An exposed β-strand poses a particular chemical problem for a binder. Its backbone offers hydrogen bonds only to a partner with the right geometry, while the side chains around it need company of a suitable size and polarity. The site on this target, a bacterial Zn-ribbon domain-containing OB-fold protein, combined such strands with aromatic, aliphatic and charged residues, and a 70-residue minibinder had to accommodate the mixture.

The target sequence: MTDYNDTLSIQRDAIRPLPFSEPFWAATREKRLLVQHCPRTGVPQFFPRPVSIATGRSDLEWKEVDGLGEIYSYTVTHVGLKPFRGHEPYVVILARLDIGVDIVSNLVNFREDQLCIGQRIRPFWKPLDDGRHLLLFEPDAPLQQSNPDAP

The starting binder: GDEEEEELAEVTIEHGPRDPNDPKARRFLALVLRALPSGSEEDILGAPEYISEEEAERVIARFRVRHHAQ

The two are predicted to dock like this:
């Protein structure tokens, strides 16, 4: 099994939430994913903002979601910016959640053959020093086949 | 002068089989290049819907980006 540089080691600084993202970050303490939804259109959005992208109104609702989805796109960075020299290669994904938002994050706990478009993924919550968690993703592997005598 | 830093980082990126000219793919690339190494909220929580194609291209232009084919 080949060890890849996972991207967990890239997270360096404390994250300072903006006022409009505080419900998201508070929920991560309990490993809960809250996503804003426009009440007029039902359209979810992520990155948290003070207003609905769909309507421009400030009447967003926060809803808990399971975070299941797939890799919509990914990158592997072989030469990065100065603060992360020595941590290459690292992997960033565009996670397309089943609810219809795209989230930029990292993929962790994966084999090389799982880094592909369409790979099913689920949240992986990386602890922070202050009790919150970063939302990362890992492959949503199927349950092990346990049929021991299937010819 | 010290040898601590030369200039913009050269970035070599492997991208999945998605069309690299897809506007979503270009926006995603820009977000990767702009911010992810710092761990700030904006760096982690970026979303392709929030960046225009024009802004994405300005971000990409600040780097020497190579697409690494498999």
């Amino acid at each position: 099994m080949t060890d890849y540089n996972d991207t967990l080691s890239i997270q360096r600084d404390a994250i300072r939430p903006l006022p409009f993202s505080e419900p998201f970050w508070a929920a991560t303490r309990e490993k809960r994913l809250l996503v804003q939804h426009c009440p007029r259109t039902g359209v979810p959005q992520f990155f948290p903002r003070p207003v609905s992208i769909a309507t421009g109104r400030s009447d967003l609702e926060w809803k808990e979601v399971d975070g299941l989805g797939e890799i919509y796109s990914y990158t592997v960075t072989h030469v990065g910016l100065k603060p992360f020299r020595g941590h290459e290669p690292y992997v960033v994904i565009l996670a397309r959640l089943d609810i219809g938002v795209d989230i930029v994050s990292n993929l962790v706990n994966f084999r090389e053959d799982q880094l592909c478009i369409g790979q099913r993924i689920r949240p992986f919550w990386k602890p922070l020093d202050d009790g919150r968690h970063l939302l990362l993703f890992e492959p949503d592997a199927p349950l092990q086949q346990s049929n021991p005598d299937a010819p | 002068g010290d040898e601590e830093e030369e200039e913009l980082a050269e970035v070599t990126i492997e991208h999945g089989p998605r069309d690299p000219n897809d506007p979503k793919a270009r926006r995603f690339l820009a977000l990767v290049l702009r911010a992810l190494p710092s761990g700030s909220e904006e760096d982690i929580l970026g979303a392709p819907e929030y960046i225009s194609e024009e802004e994405a291209e300005r971000v990409i232009a600040r780097f020497r980006v190579r697409h690494h084919a498999q």

The structures and binding effects described here, however plausible, were computed and not measured. Each mutant was made from the best design so far, called the template, and compared with it.

The first mutant, E4D+E14L, was about as likely to bind as the starting design, by the model. Binder position 4 had no steady contact either way. E14, in the binder's strand, had paired backbone to backbone with target V76, whereas leucine lay against target T75. The backbone bond to target H78 passed from binder T12 to V11, and binder L8 reached target G80 and L81. Gains and losses may have cancelled, and the template was unchanged.

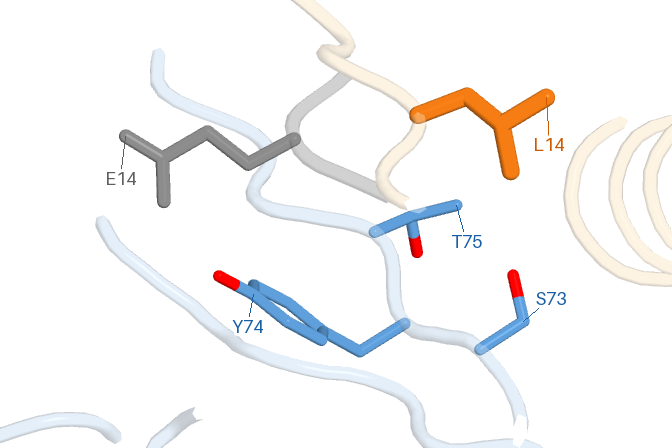
E14L near target S73, Y74 and T75, with the old binder laid onto the new pose, the old side chain in gray, the new one in orange and target residues in blue. Dashes in these pictures mark polar contacts in a single prediction; the text counts only contacts that most of the models share.

E4R+V32L+E42R+P48E was predicted to weaken binding greatly. Binder V32 had rested on target T75 and V92, and binder P48 on target L94, while neither replaced glutamate had a steady partner. The mutant could not be placed reliably. Crowding at position 32 or a charge beside the target's leucine could have been responsible, but neither was tested alone.

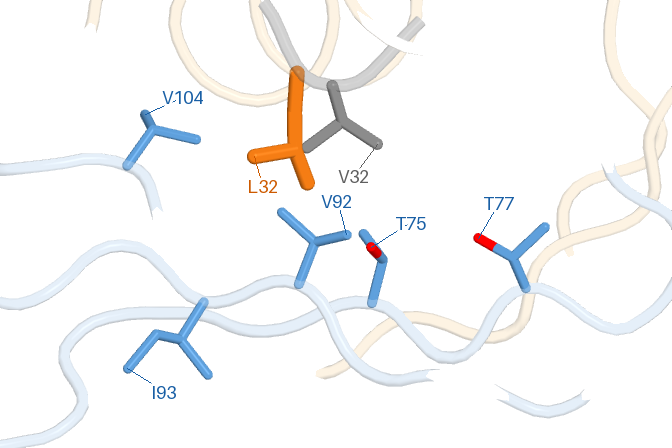
V32L with target T75, T77, V92 and V104.

H15F+G16Y+E42P was superior by the score and became the template. Binder G16 had only grazed target Y74 and I117. Tyrosine packed against that Y74, paired with its backbone and made a backbone hydrogen bond to target S73. Binder F15 gave up the histidine's hydrogen bond to S73, and P42 lightly touched target V92. Tyrosine suits a β-strand better than glycine does, so extended strand pairing was an attractive explanation, although the three mutations shared the credit.

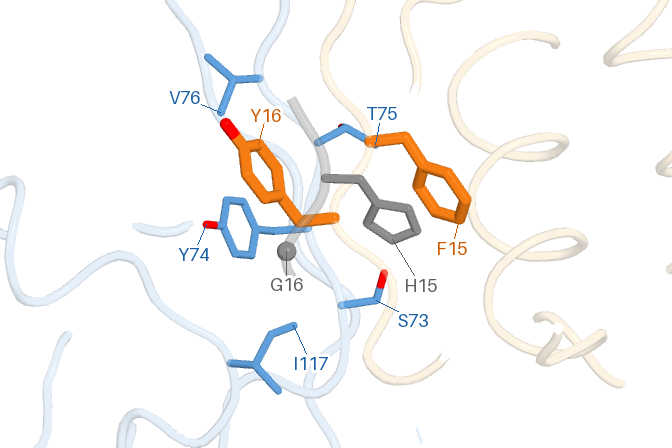
G16Y and H15F beside target S73, Y74, T75 and I117.

E14A+R18Q+L29H+D43E was far less likely to bind, by the model, and had no trustworthy pose. In the template, binder E14 hydrogen-bonded to target H78, while binder R18 formed a salt bridge with target E70 and lay against Y72 and I117. Alanine could not supply that side-chain bond, nor glutamine the charge. Binder L29 and D43 had made only light contacts, but their replacement could also have mattered.

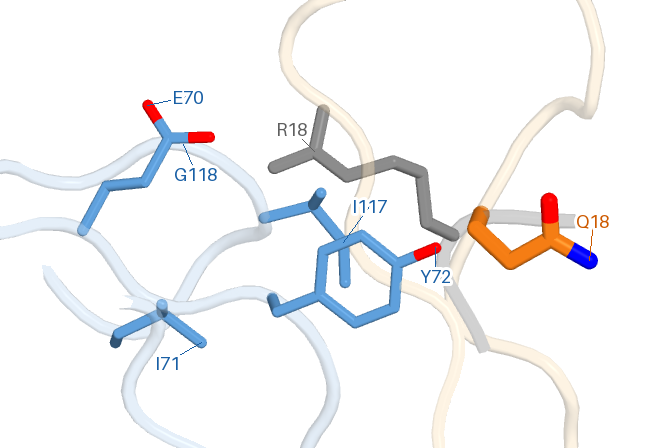
R18Q near target E70, Y72 and I117, with the mutant laid onto the earlier design's pose.

With L29F alone, the design was expected to be a much weaker binder. The leucine, in the binder's second helix, had merely brushed target T75, yet with phenylalanine no dependable complex emerged. So faint a contact did not explain the result. Perhaps the larger ring disturbed the binder's own packing.

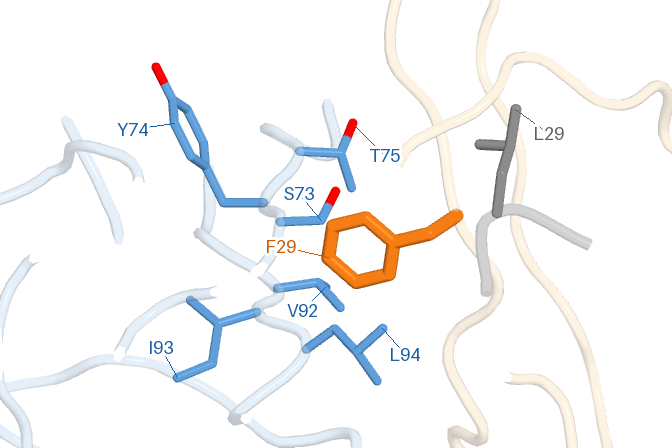
L29F with target T75, V92 and neighboring strand residues.

E4D+I13V was predicted to strengthen binding, and both mutations were carried forward. Binder position 4 still had no steady contact, and V13 sat against target T75 and T77 just as isoleucine had. Binder T12 and L36 even lost packing against target H78 and L81, respectively. Valine kept the β-branched shape that strands favor, but the contacts offered no clear reason for the gain.

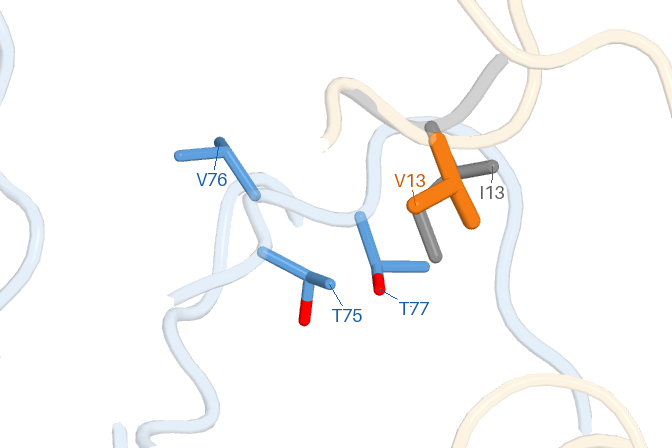
I13V beside target T75, V76 and T77.

T12N+G46F came out roughly level by the score and was not kept. Binder N12 retained the backbone bond to target H78, added one to V79 and packed against both. The new phenylalanine at binder position 46 only skimmed the target's F46 and V104. Additional contacts thus did not necessarily make a better design.

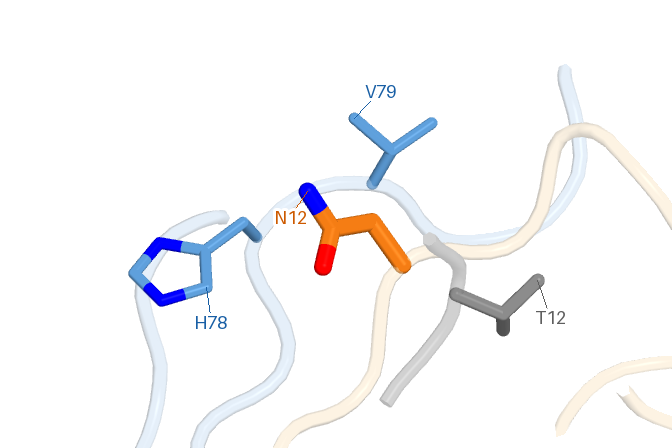
T12N next to target H78 and V79.

Y50D was predicted to leave binding about the same. This binder loop tyrosine had lain against target F46, F47, R49 and I53 in the starting design, but had no steady contact in the current template. Aspartate formed a salt bridge with target R49. Exposed ion pairs often barely repay the cost of shedding water, which may have been the case here. The template stayed as it was.

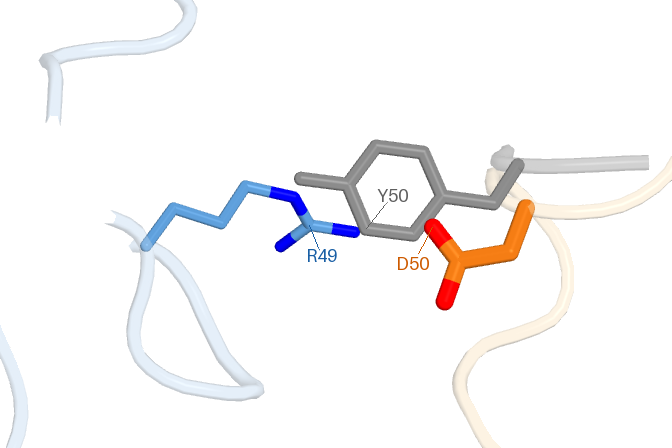
Y50D with target R49.

The charge reversal E14K made the design less likely to bind, by the model. Lysine kept the backbone pairing with target V76 and still leaned on target H78, but the hydrogen bond to that histidine disappeared. The pose shifted, and binder K24 stopped packing against target D102. A carboxylate can accept a hydrogen bond from histidine whereas a charged lysine cannot, which plausibly contributed.

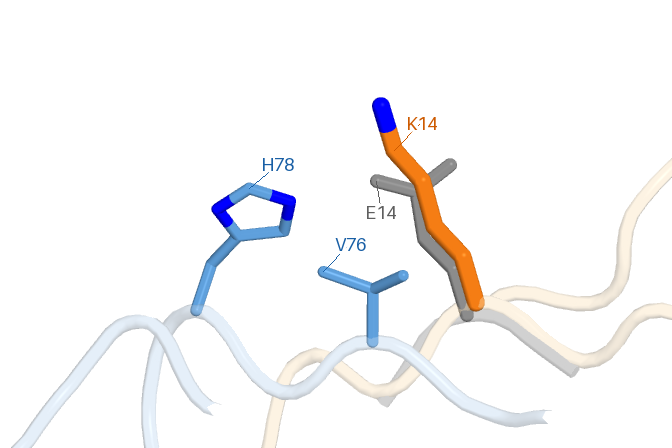
E14K beside target V76 and H78.

P37A+S40R+D43P+Y50D was expected to be a stronger binder and took over as the template. Binder A37 now grazed target L81, and R40 the target's K82, P83 and F84, where their predecessors had no steady contact. P43, like the aspartate before it, just touched target V104. The salt bridge from D50 to target R49 appeared again, while binder L36 gained target T77 and binder E41 gained target R12. Since Y50D alone had changed little, the other mutations or the combination probably mattered, perhaps through proline stiffening the loop.

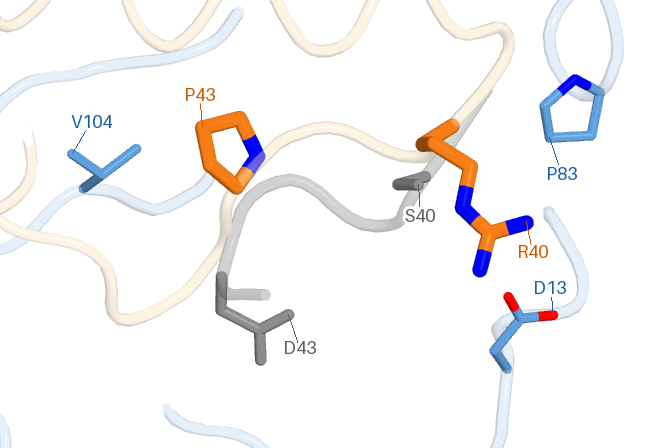
D43P and S40R near target D13, P83 and V104, with the old binder laid onto the new pose.

L36A+I44Q+V59I was inferior by the score. Shortening binder L36 exchanged its packing on target T77 for a glancing contact with Y90. Binder Q44 stayed against target L134 but traded S105 for R12, and neighboring binder L45 lost its backbone bond to target V104. Position 59 had no steady contact in either form. The loss of nonpolar bulk at 36 and 44 was a reasonable suspect.

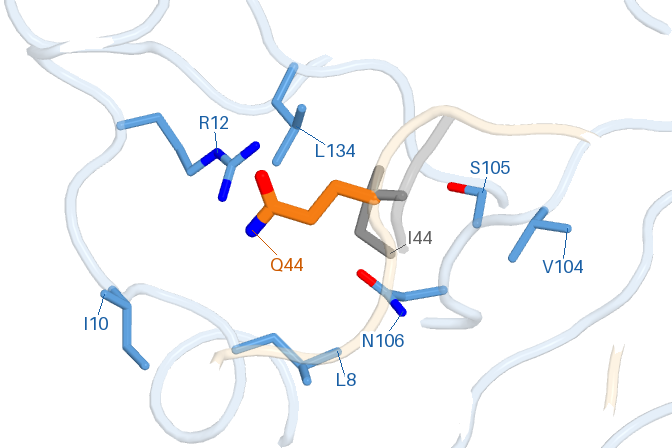
I44Q among target R12, V104, S105 and L134.

For L29I+L31H+R40K+D50A, the prediction was much weaker binding. Binder A50 lost the salt bridge to target R49, and K40 lost arginine's light touch on the target loop around P83. I29 still grazed target T75, while H31 pressed a polar ring against target V104. Binder D22 and P48 also lost their packing on target Y72 and L94, respectively. No single mutation could be blamed, though every mutant altering L29 had so far fared very poorly.

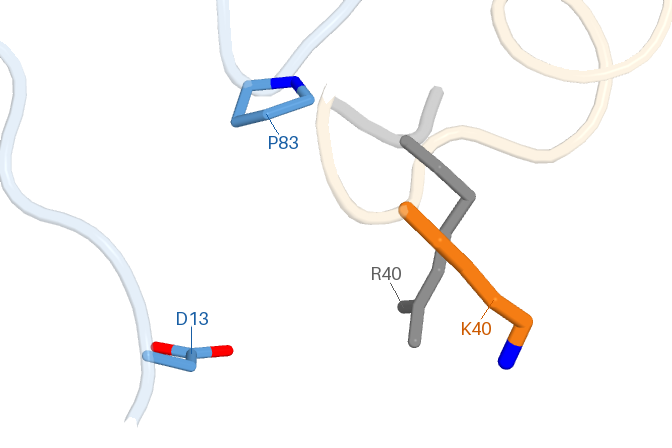
R40K with target D13 and P83.

L31S was less likely to bind, by the model. Binder L31 had only just reached target V104, and serine made no steady contact. The effects extended to the binder's loop: G46 lost its backbone bond to target V104, L45 left target L134, and P48 moved from target L94 to V104. This suggested that the helix leucine helped hold the loop in position.

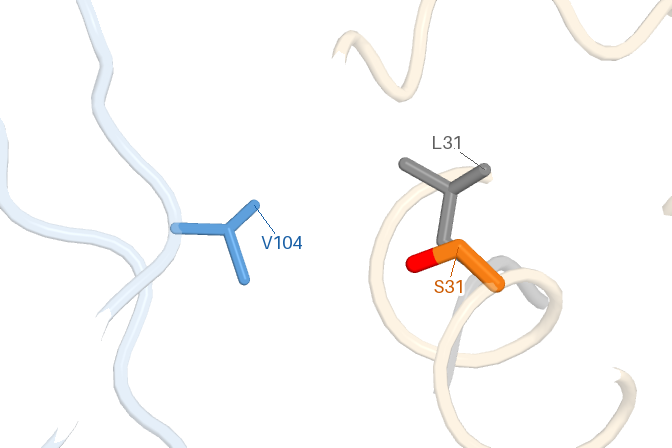
L31S near target V104.

V13Y+F15L+F28I+V32Y was far inferior by the score and yielded no reliable pose. Binder F28 had occupied a broad patch formed by target S73, Y74, T75, V92, I93, L94 and V104, which isoleucine would probably cover less well. Tyrosines also replaced compact valines that had sat against target T75 and T77 (binder position 13) and V92 (position 32). F15 had made only light contact. Underfilling one spot and crowding others was a plausible reading, but the effects could not be separated.

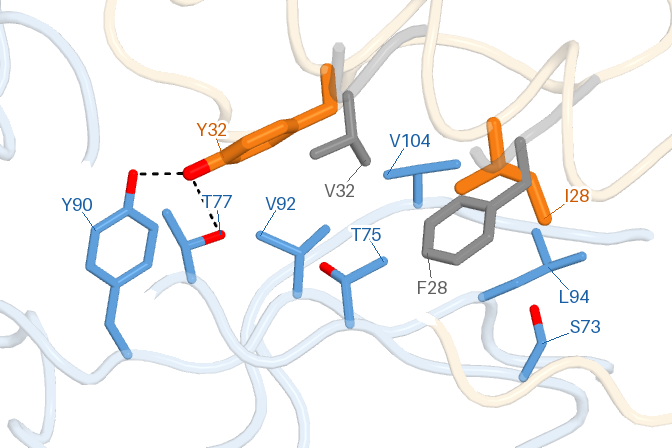
F28I and V32Y with target S73, T75, V92, L94 and V104.

T12A+F15K+G46S+P48L was expected to be a weaker binder. Binder A12 preserved the backbone bond to target H78, and position 15 remained a marginal contact. In the loop, however, S46 lost glycine's backbone bond to target V104, and L48 kept target L94 but not D102. Binder L45 also came away from target L134. Glycine and proline have unusual backbone preferences, so replacing them may have reshaped the loop.

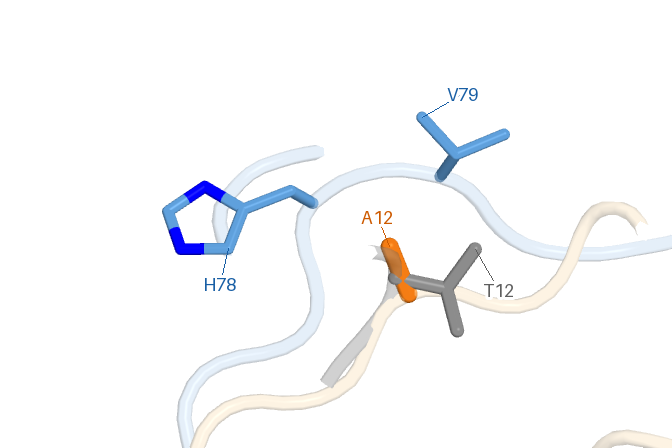
T12A beside target H78 and V79.

E14Q was predicted to weaken binding. Glutamine reproduced the glutamate's contacts, including the backbone bond to target V76 and the hydrogen bond to H78. Farther away, binder I44 gained target L136 and binder E41 lost target R12. The local contacts did not account for the decline, but together with E14K it hinted that negative charge was useful here. The early E14L mutant had tolerated its loss, so any such preference seemed to depend on the template.

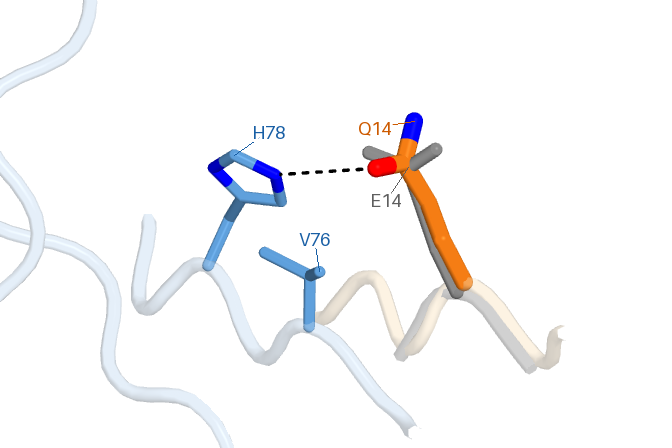
E14Q with target V76 and H78.

P17A was more likely to bind, by the model, and became the template. Like proline, alanine at this binder strand position only brushed target S73 and I117. Binder R18 lost its salt bridge to target E70 and its backbone bond and packing with Y72. Meanwhile binder K24 settled against that tyrosine, Q70 bonded to the backbone of target I117, and E49 approached the like-charged target D102. Removing proline may have relaxed the strand, since this mixed exchange did not obviously explain the gain.

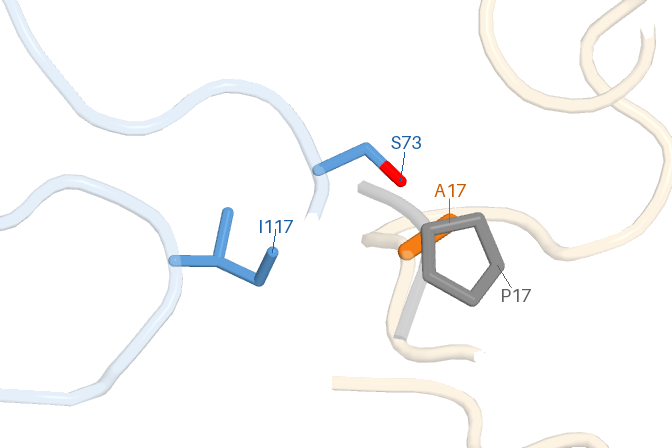
P17A near target S73 and I117.

G39Y+I44W proved inferior by the score. Binder Y39 found no steady partner where glycine had grazed target P83 and F84. Tryptophan gave up isoleucine's seat on target S105 and L134 and scarcely reached target I15. The pose shifted, with binder P42 leaving target Y90 and V92 and binder L45 leaving target F24. The loop may have had no room for one or both large rings.

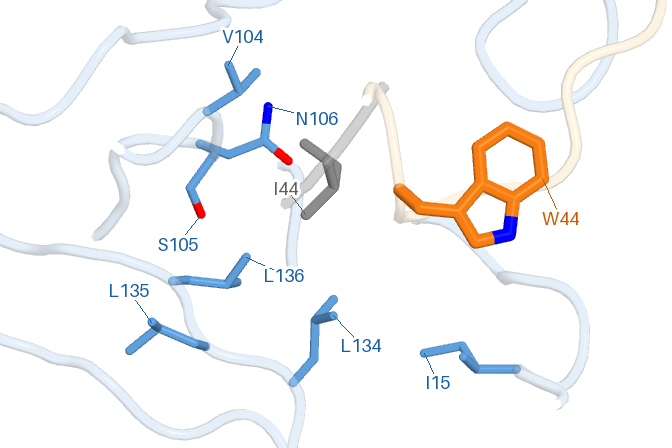
I44W with target I15, S105, L134 and L136.

D22R+I44V+L45V+P48L was expected to be a far weaker binder. Binder L45 had nestled among target F24, W25, F46, F47, L134 and L135. Valine kept the backbone bond to target V104 but no longer reached W25, F47 or L134. Binder V44 lost target S105, L48 lost target D102, and R22 still hydrogen-bonded to target Y72 without packing against it. Poorer filling of the aromatic pocket was a likely contributor, though L45V was never tested alone.

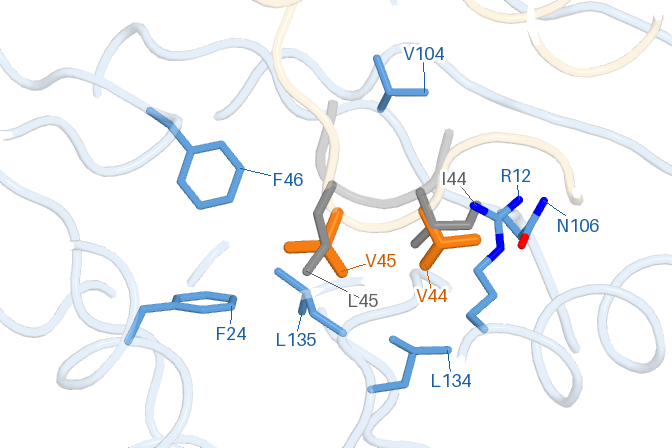
L45V and I44V among target F24, F46, V104, L134 and L135.

The best design overall was therefore the P17A mutant, carrying E4D+I13V+H15F+G16Y+P17A+P37A+S40R+E42P+D43P+Y50D relative to the start. It was far superior to the starting design by the score, and its interface was predicted with confidence.

Its sequence: GDEDEEELAEVTVEFYARDPNDPKARRFLALVLRALASGREPPILGAPEDISEEEAERVIARFRVRHHAQ

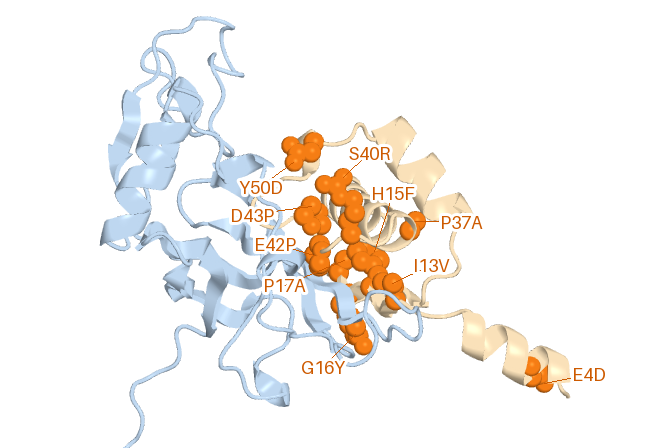
The whole final complex, with the target in pale blue, the binder in pale orange and side chains that differ from the start as orange spheres.

Taken together, the predictions favored a binder that paired with the target's backbone in two regions. In one, binder T12, E14 and Y16 bonded to target H78, V76 and Y74. That stretch did best with a compact β-branched residue at 13, glutamate at 14, tyrosine at 16 and alanine instead of proline at 17, although only the choices at 14 and 17 were isolated. In the other, binder L45 and G46 bonded to target V104, within a loop that had prolines at 42, 43 and 48.

Around those bonds, the favored side chains were nonpolar and closely sized: binder F28 on the patch around target V92, L94 and V104, with V32 and L36 alongside, I44 against target L134, and L45 in the target's aromatic pocket. Salt bridges joined binder K24 to target D102 and binder D50 to target R49, though the latter did little alone. The predictions argued against removing the charge at binder position 14 in this setting, or replacing L29 and L31 merely because they made little contact. Less directly, through combined mutants, they also disfavored enlarging V32, shrinking F28 or L45, and exchanging I44 or P48.